Student: The target is the sugar 3,4-ketoisomerase QdtA cupin domain-containing protein from bacteria: MTPSKKLDPKTVVQLPAPFRDDRGMIQNLVDLPLGSALVIHSKKGAVRGNHYHKTDFHYSWLHSGRMIYAHRPVGSTEAPQQWIITPGTLFYSPPMFEHVMVFTEDSVLFVVARNDRHAPDYEADIVRIPPMKVSPEQ

The starting nanobody, numbered sequentially, is: QLQLVESGGGLVQAGGSLRLSCTASGSTDAAGWFRQGPGKEREFVAVISDDGDFTYYVDSVKGRFTISRDNAKNTLYLQMNSLKSEDTAVYYCAAPNDSTGEGSLYWGKGTRVTVSS

This is the structural model for those sequences.
Amino acid sequence: MTPSKKLDPKTVVQLPAPFRDDRGMIQNLVDLPLGSALVIHSKKGAVRGNHYHKTDFHYSWLHSGRMIYAHRPVGSTEAPQQWIITPGTLFYSPPMFEHVMVFTEDSVLFVVARNDRHAPDYEADIVRIPPMKVSPEQ
Amino acid sequence: QLQLVESGGGLVQAGGSLRLSCTASGSTDAAGWFRQGPGKEREFVAVISDDGDFTYYVDSVKGRFTISRDNAKNTLYLQMNSLKSEDTAVYYCAAPNDSTGEGSLYWGKGTRVTVSS
């Protein structure tokens, strides 16, 4: 019997130390069963998200650029928590959290998701919301 | 049209434990618990994925509260251990509601938890 894995990650994920040798390095990111992976190229000023997922979750790794990630639980009226995301950062978007990504530089983001993006019900999992207010960088 | 009914609230001394239940009238996707303390806005407590394999907690309850679900019974649970006076609140279960759009949730009517010193 394979036990279910219960995860309780922080939004900004603590990554393990990379493996290094004379050939370079390997940075482990995620060791979970996952349904899909994608690369997002976003121009400076792009805004993505403004939705929540009913079942899906994402781990997102910023390869290059700079962005603000913000989220809050569905139903909250408080200002969202937000983070400045820089290259090498892995961050987590849980289900039932409204979230938004604001790209402050041209960026390349690698994303892995629980759900299969090609499944017929993938779009039914997404609930769009009005644009979230995000405070600018200081 | 999903109905959610919480139960298991009550009066408990600090350091004690309670287990809350939420029975749904049908299957849900991800589901969660929220709470509203006296004079406070409703706040997030915990969420669990539809299959139960992923959870996320507000920092103030990590290590003390455990969310779980039994999908055969359409029931969501919150095990609350090492209770503190600041845990005093009405606890609500919630599930996604896409029938009205705009990010709404189905809500239960709540169950009251009072933690006494």

Tutor: Every structure and binding outcome here comes from computation rather than measurement.

Student: The first trial changes binder Asp29 to Leu and Leu105 to Ile. Does it still hold onto the target as well as before?

Tutor: Yes, it is predicted to hold better, and becomes the incumbent. Leu29 keeps the contacts with target Lys54 and Thr55, perhaps suiting their nonpolar portions. Ile105 stays against target Val74 and trades Met96 for Tyr52. Binder Asp98 loses its salt bridge to target Lys54, while binder Asn97 and Ser99 gain backbone hydrogen bonds to that lysine. Either change could be responsible.

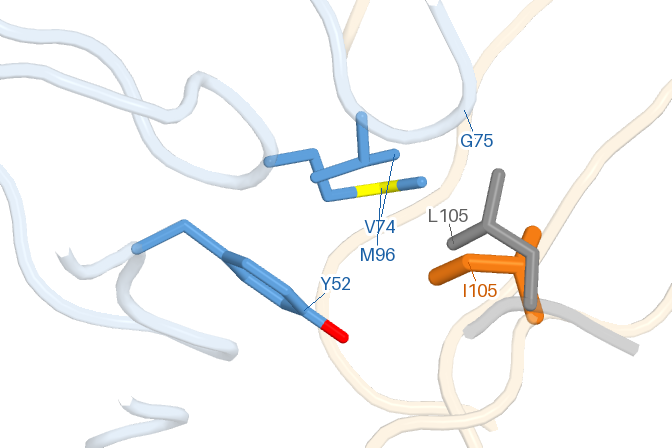
Binder Leu105 to Ile near target Tyr52, Val74 and Met96, with the old side chain gray, the new orange and the target's residues blue. In every panel, a dashed line is a polar contact in that particular model; the description keeps to bonds found in a majority of the models.

Student: Do binder Ala30 to Tyr and Thr55 to Tyr improve binding, or are they a liability?

Tutor: They are a large predicted liability. In the incumbent, Ala30 nestles against target Pro95 and Met96 and bonds backbone to backbone with Lys54, so a ring may not fit. The variant has no reliable placement, leaving the cause uncertain.

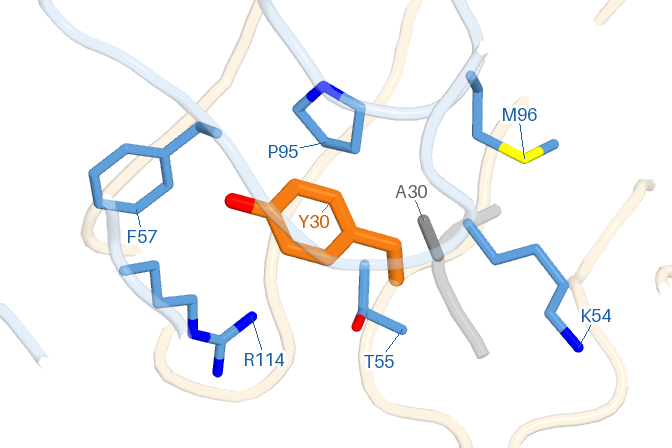
Binder Ala30 to Tyr near target Lys54, Pro95 and Met96.

Student: Could binder Tyr56 to Gln and Pro96 to Glu weaken the interaction?

Tutor: Yes, they are expected to weaken it greatly. Tyr56 lies against target Pro9, Tyr92, Pro94 and Phe97 and hydrogen-bonds to Thr11. Binder Pro96 touches target Lys54 and Met96. No dependable complex emerges, but flexible polar side chains probably replace this ring packing poorly.

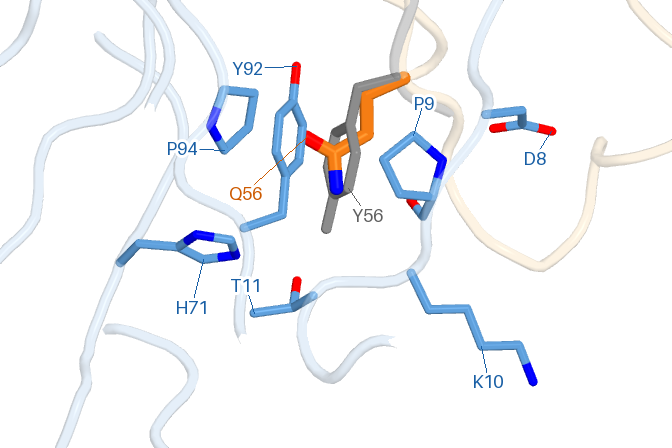
Binder Tyr56 to Gln, overlaid on the earlier pose, near target Pro9, Thr11 and Tyr92.

Student: Is binding impaired by binder Asp51 to Asn and Tyr56 to Asp?

Tutor: Yes, severely in the prediction, which finds no convincing arrangement. Asn51 lacks the charge for the salt bridge with target Arg114, and Asp56 would put a charge into a largely nonpolar patch. Both could hurt.

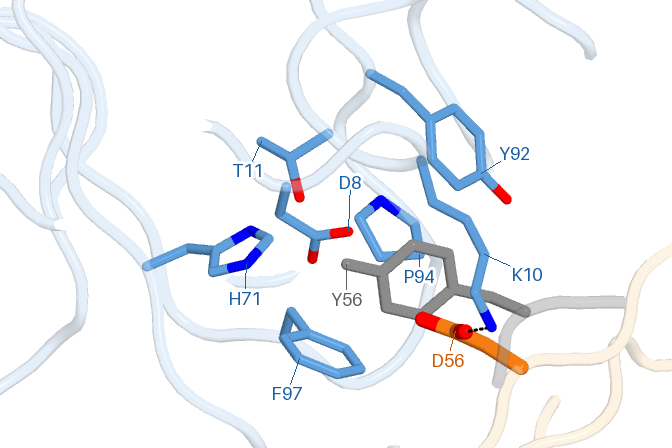
Binder Tyr56 to Asp near target Tyr92, Pro94 and Phe97.

Student: With Ala30 to Asp and Ile105 to Trp, does the binder hold on as well?

Tutor: No, its modelled hold is far poorer and its position uncertain. Aspartate may be hard to bury beside target Pro95 and Met96, while tryptophan may crowd target Tyr52 and Val74, where isoleucine fits.

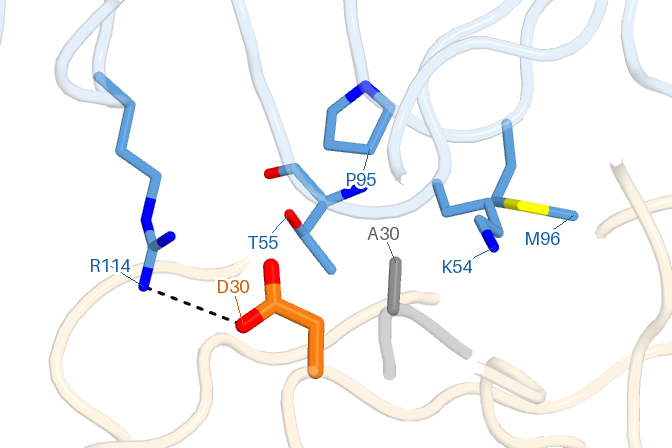
Binder Ala30 to Asp near target Lys54, Pro95 and Met96.

Student: Do binder Asp50 to Asn and Ser99 to Arg help or hurt?

Tutor: Neither; predicted binding is about the same, so the incumbent stays. Asn50 still touches target Thr55, and a hydrogen bond to Arg114 replaces the salt bridge. Binder Arg99 keeps the backbone bond to target Lys54. A neutral polar group may therefore suffice at position 50.

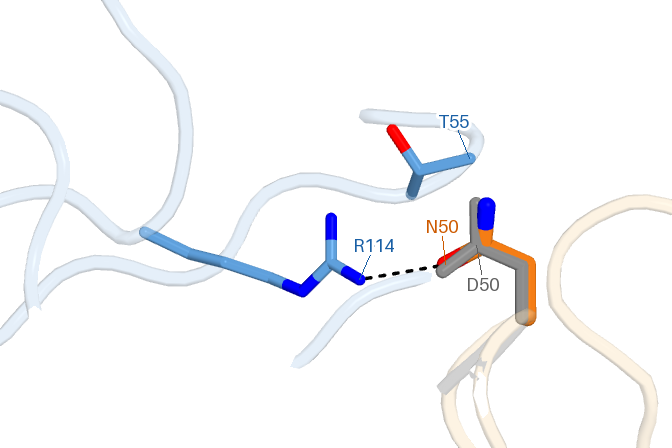
Binder Asp50 to Asn beside target Thr55 and Arg114.

Student: Could binder Ala30 to Val and Asp50 to Trp weaken the interaction?

Tutor: Yes, a large loss is predicted, with no trustworthy docking. Branched valine may crowd the backbone pairing with target Lys54, and tryptophan gives up the salt bridge to target Arg114.

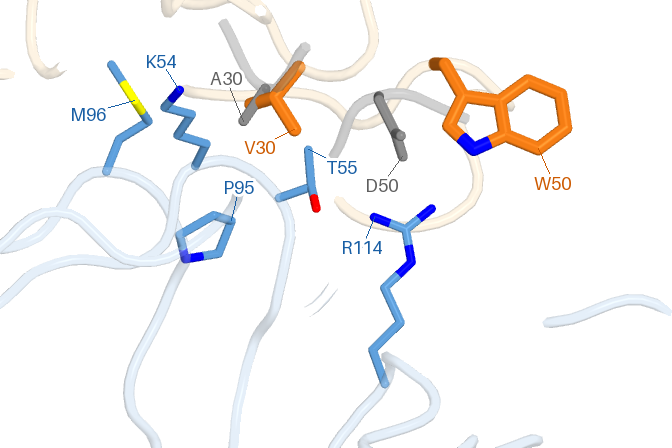
Binder Ala30 to Val and Asp50 to Trp near target Lys54, Met96 and Arg114.

Student: Is binding impaired by binder Leu29 to Gly with Ala30 to Val?

Tutor: Yes, computed binding is badly impaired. Glycine removes the side chain resting on target Lys54 and Thr55 and may loosen the loop, while valine again adds bulk. Without a settled structure, these remain inferences.

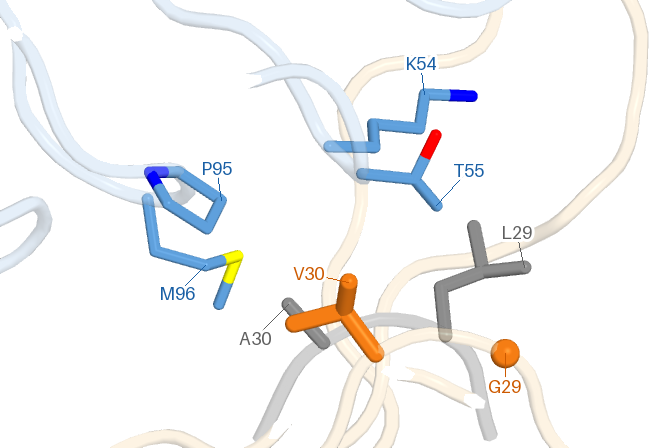
Binder Leu29 to Gly and Ala30 to Val near target Lys54, Thr55 and Pro95.

Student: Does the binder hold on as well with Asp50 to Gly and Ser99 to Lys?

Tutor: No, it is predicted to hold less well. Gly50 loses the contacts with target Thr55 and Arg114. Binder Lys99 keeps the backbone bond to target Lys54, but binder Ala30 loses its own. The missing aspartate is a plausible cause, though it is not isolated.

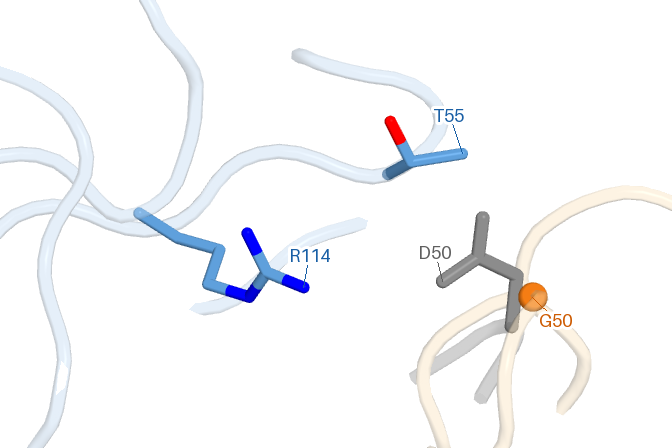
Binder Asp50 to Gly beside target Thr55 and Arg114.

Student: Are binder Ala30 to Tyr and Tyr56 to Trp an improvement or a liability?

Tutor: A major predicted liability, leaving no credible complex. Tryptophan stays aromatic but is larger and lacks tyrosine's hydroxyl, the likely partner of target Thr11. However, crowding at binder position 30 could explain the loss alone.

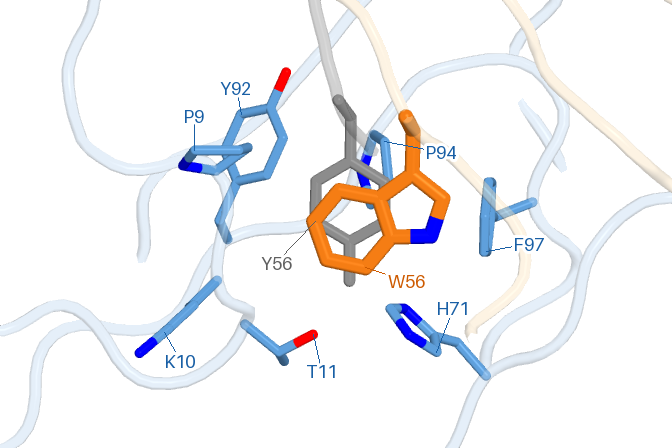
Binder Tyr56 to Trp near target Thr11, Tyr92 and Phe97.

Student: Could binder Leu29 to Thr and Ala94 to Tyr weaken the interaction?

Tutor: Yes, sharply, according to the prediction. Threonine offers target Lys54 and Thr55 less nonpolar surface. Binder Ala94 only grazes target Met96, and the variant's placement is unresolved, so contacts explain little.

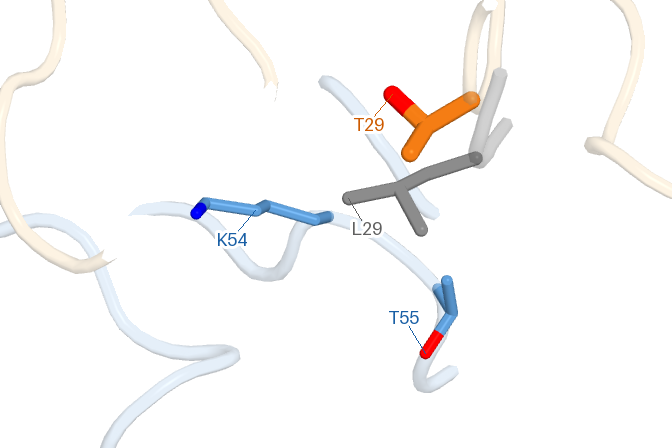
Binder Leu29 to Thr beside target Lys54 and Thr55.

Student: Is binding impaired by binder Asn97 to Ser and Ser104 to Ala?

Tutor: No, predicted binding is roughly preserved, and the incumbent stays. Ser97 keeps the backbone bond to target Lys54, which apparently does not require asparagine. Position 104 makes no lasting target contact either way.

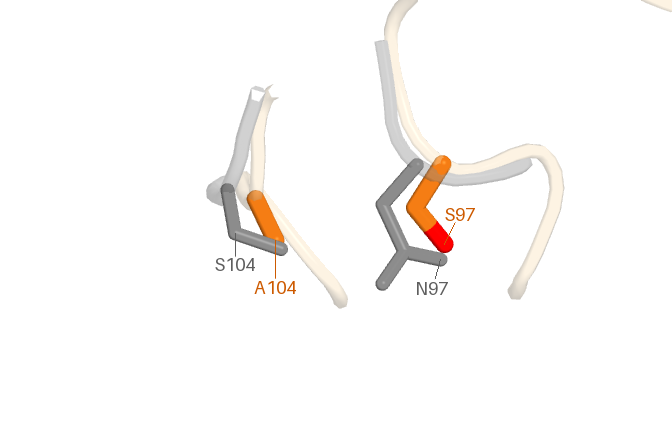
Binder Asn97 to Ser and Ser104 to Ala, with no target residue close enough to draw.

Student: With Ser49 to Thr and Glu102 to Asp, does the binder still hold on as well?

Tutor: Yes, even better in the prediction, making this the incumbent. Ser49 has no steady contact, whereas Thr49 meets target Phe57 and Arg114, plausibly through its extra methyl group. The shorter Asp102 loses a backbone bond to target Lys54 and just brushes Val127. Binder Asp53 gains contact with target Lys5, while binder Ser99 and Thr100 release target Lys54 and Ala124, respectively. Threonine's packing may outweigh these losses, but the credit belongs to the pair.

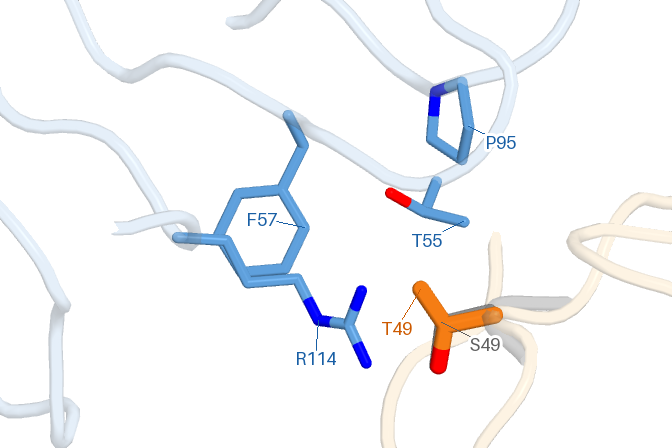
Binder Ser49 to Thr near target Phe57 and Arg114.

Student: Do binder Asp50 to Tyr and Asp53 to Thr improve binding or harm it?

Tutor: They are expected to harm it greatly, and no clear binding position emerges. Tyrosine removes a charge facing target Arg114 and may crowd it, while threonine could disturb the contact with target Lys5.

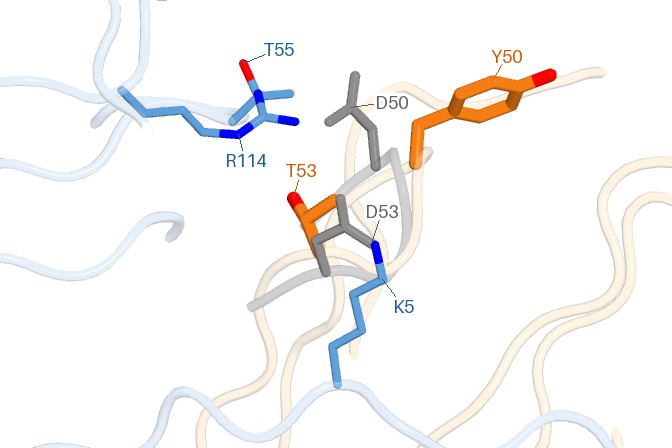
Binder Asp50 to Tyr and Asp53 to Thr near target Lys5, Thr55 and Arg114.

Student: Could binder Gly52 to Glu and Tyr56 to Leu weaken the interaction?

Tutor: Yes, the modelled interaction is far weaker, with no reliable geometry. Leucine is nonpolar but has neither a flat ring nor a side-chain hydrogen bond to offer target Thr11. Binder Gly52 scarcely reaches target Lys5, though replacing it might strain the loop.

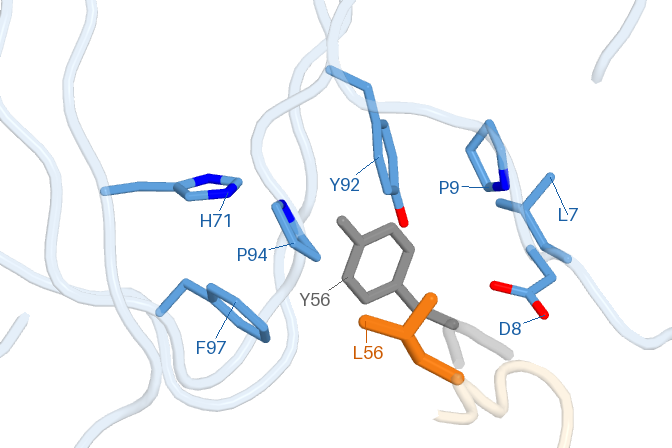
Binder Tyr56 to Leu near target Pro9, Tyr92 and Phe97.

Student: Is binding impaired by binder Asp50 to Trp and Asp51 to Glu?

Tutor: Yes, heavily in the prediction, which cannot place the binder with confidence. Both aspartates form salt bridges with target Arg114. Glutamate retains the charge, but its extra reach or tryptophan's bulk may spoil that arrangement.

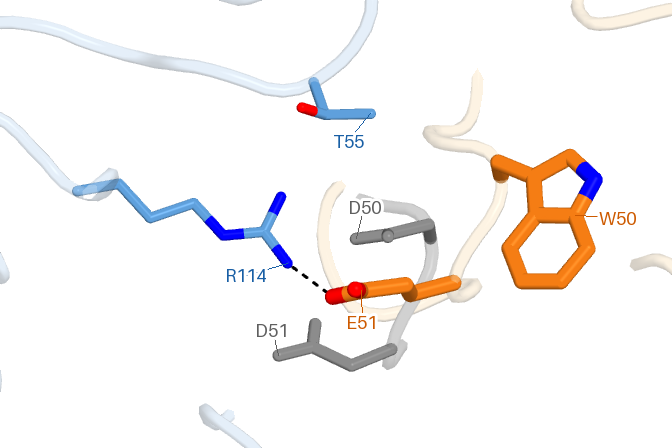
Binder Asp50 to Trp and Asp51 to Glu beside target Thr55 and Arg114.

Student: Does the binder hold on as well with Asp98 to Pro and Ser99 to Lys?

Tutor: Yes, it is predicted to hold better, and becomes the incumbent. Pro98, like the aspartate, only skims target Lys54, but binder Lys99 and Asp102 gain backbone bonds to it. Binder Thr100 regains target Ala124, while binder Asp50 and Asp53 lose their packing with target Thr55 and Lys5, respectively. Proline may steady the loop, though its effect cannot be separated from lysine's.

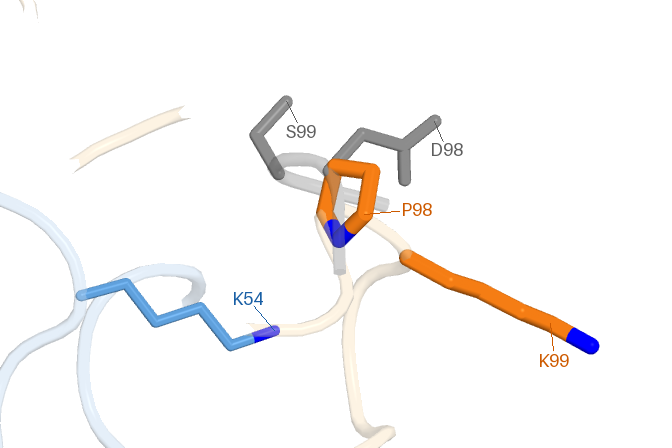
Binder Asp98 to Pro and Ser99 to Lys beside target Lys54, with the old binder overlaid on the new pose.

Student: Which design is best overall?

Tutor: The one carrying Asp29 to Leu, Ser49 to Thr, Asp98 to Pro, Ser99 to Lys, Glu102 to Asp and Leu105 to Ile. It has a confidently modelled interface and far better predicted binding than the start: QLQLVESGGGLVQAGGSLRLSCTASGSTLAAGWFRQGPGKEREFVAVITDDGDFTYYVDSVKGRFTISRDNAKNTLYLQMNSLKSEDTAVYYCAAPNPKTGDGSIYWGKGTRVTVSS

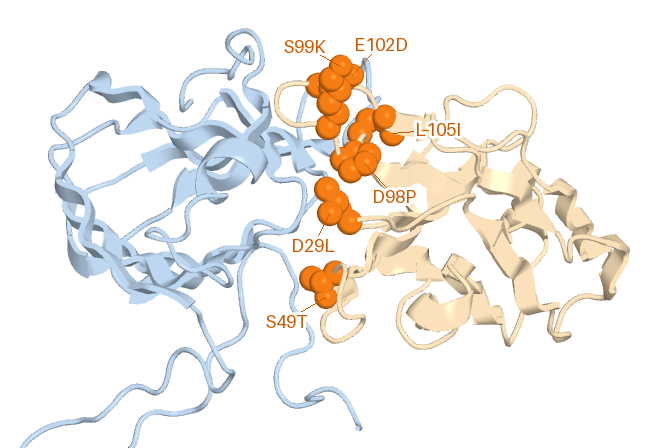
The final complex, with the target pale blue, the binder pale orange and side chains that differ from the start as orange spheres.

Student: What does this target want from a binder?

Tutor: The predictions favor backbone hydrogen bonds around target Lys54, supplied by binder positions 30, 97, 99 and 102, with a small alanine at 30. They favor binder Tyr56 in the patch of target prolines and aromatics, and binder Thr49, Asp50 and Asp51 around target Arg114, although asparagine appears tolerable at 50. Nonpolar packing completes the interface: binder Leu29 against target Lys54 and Thr55, binder Ile105 against target Tyr52 and Val74, and the unchanged binder Phe34 and Phe44 against target Pro73.

They disfavor enlarging binder Ala30, replacing Tyr56, shrinking Leu29, and putting glycine or a bulky aromatic at 50. Because every trial pairs two changes, each of these preferences remains an inference.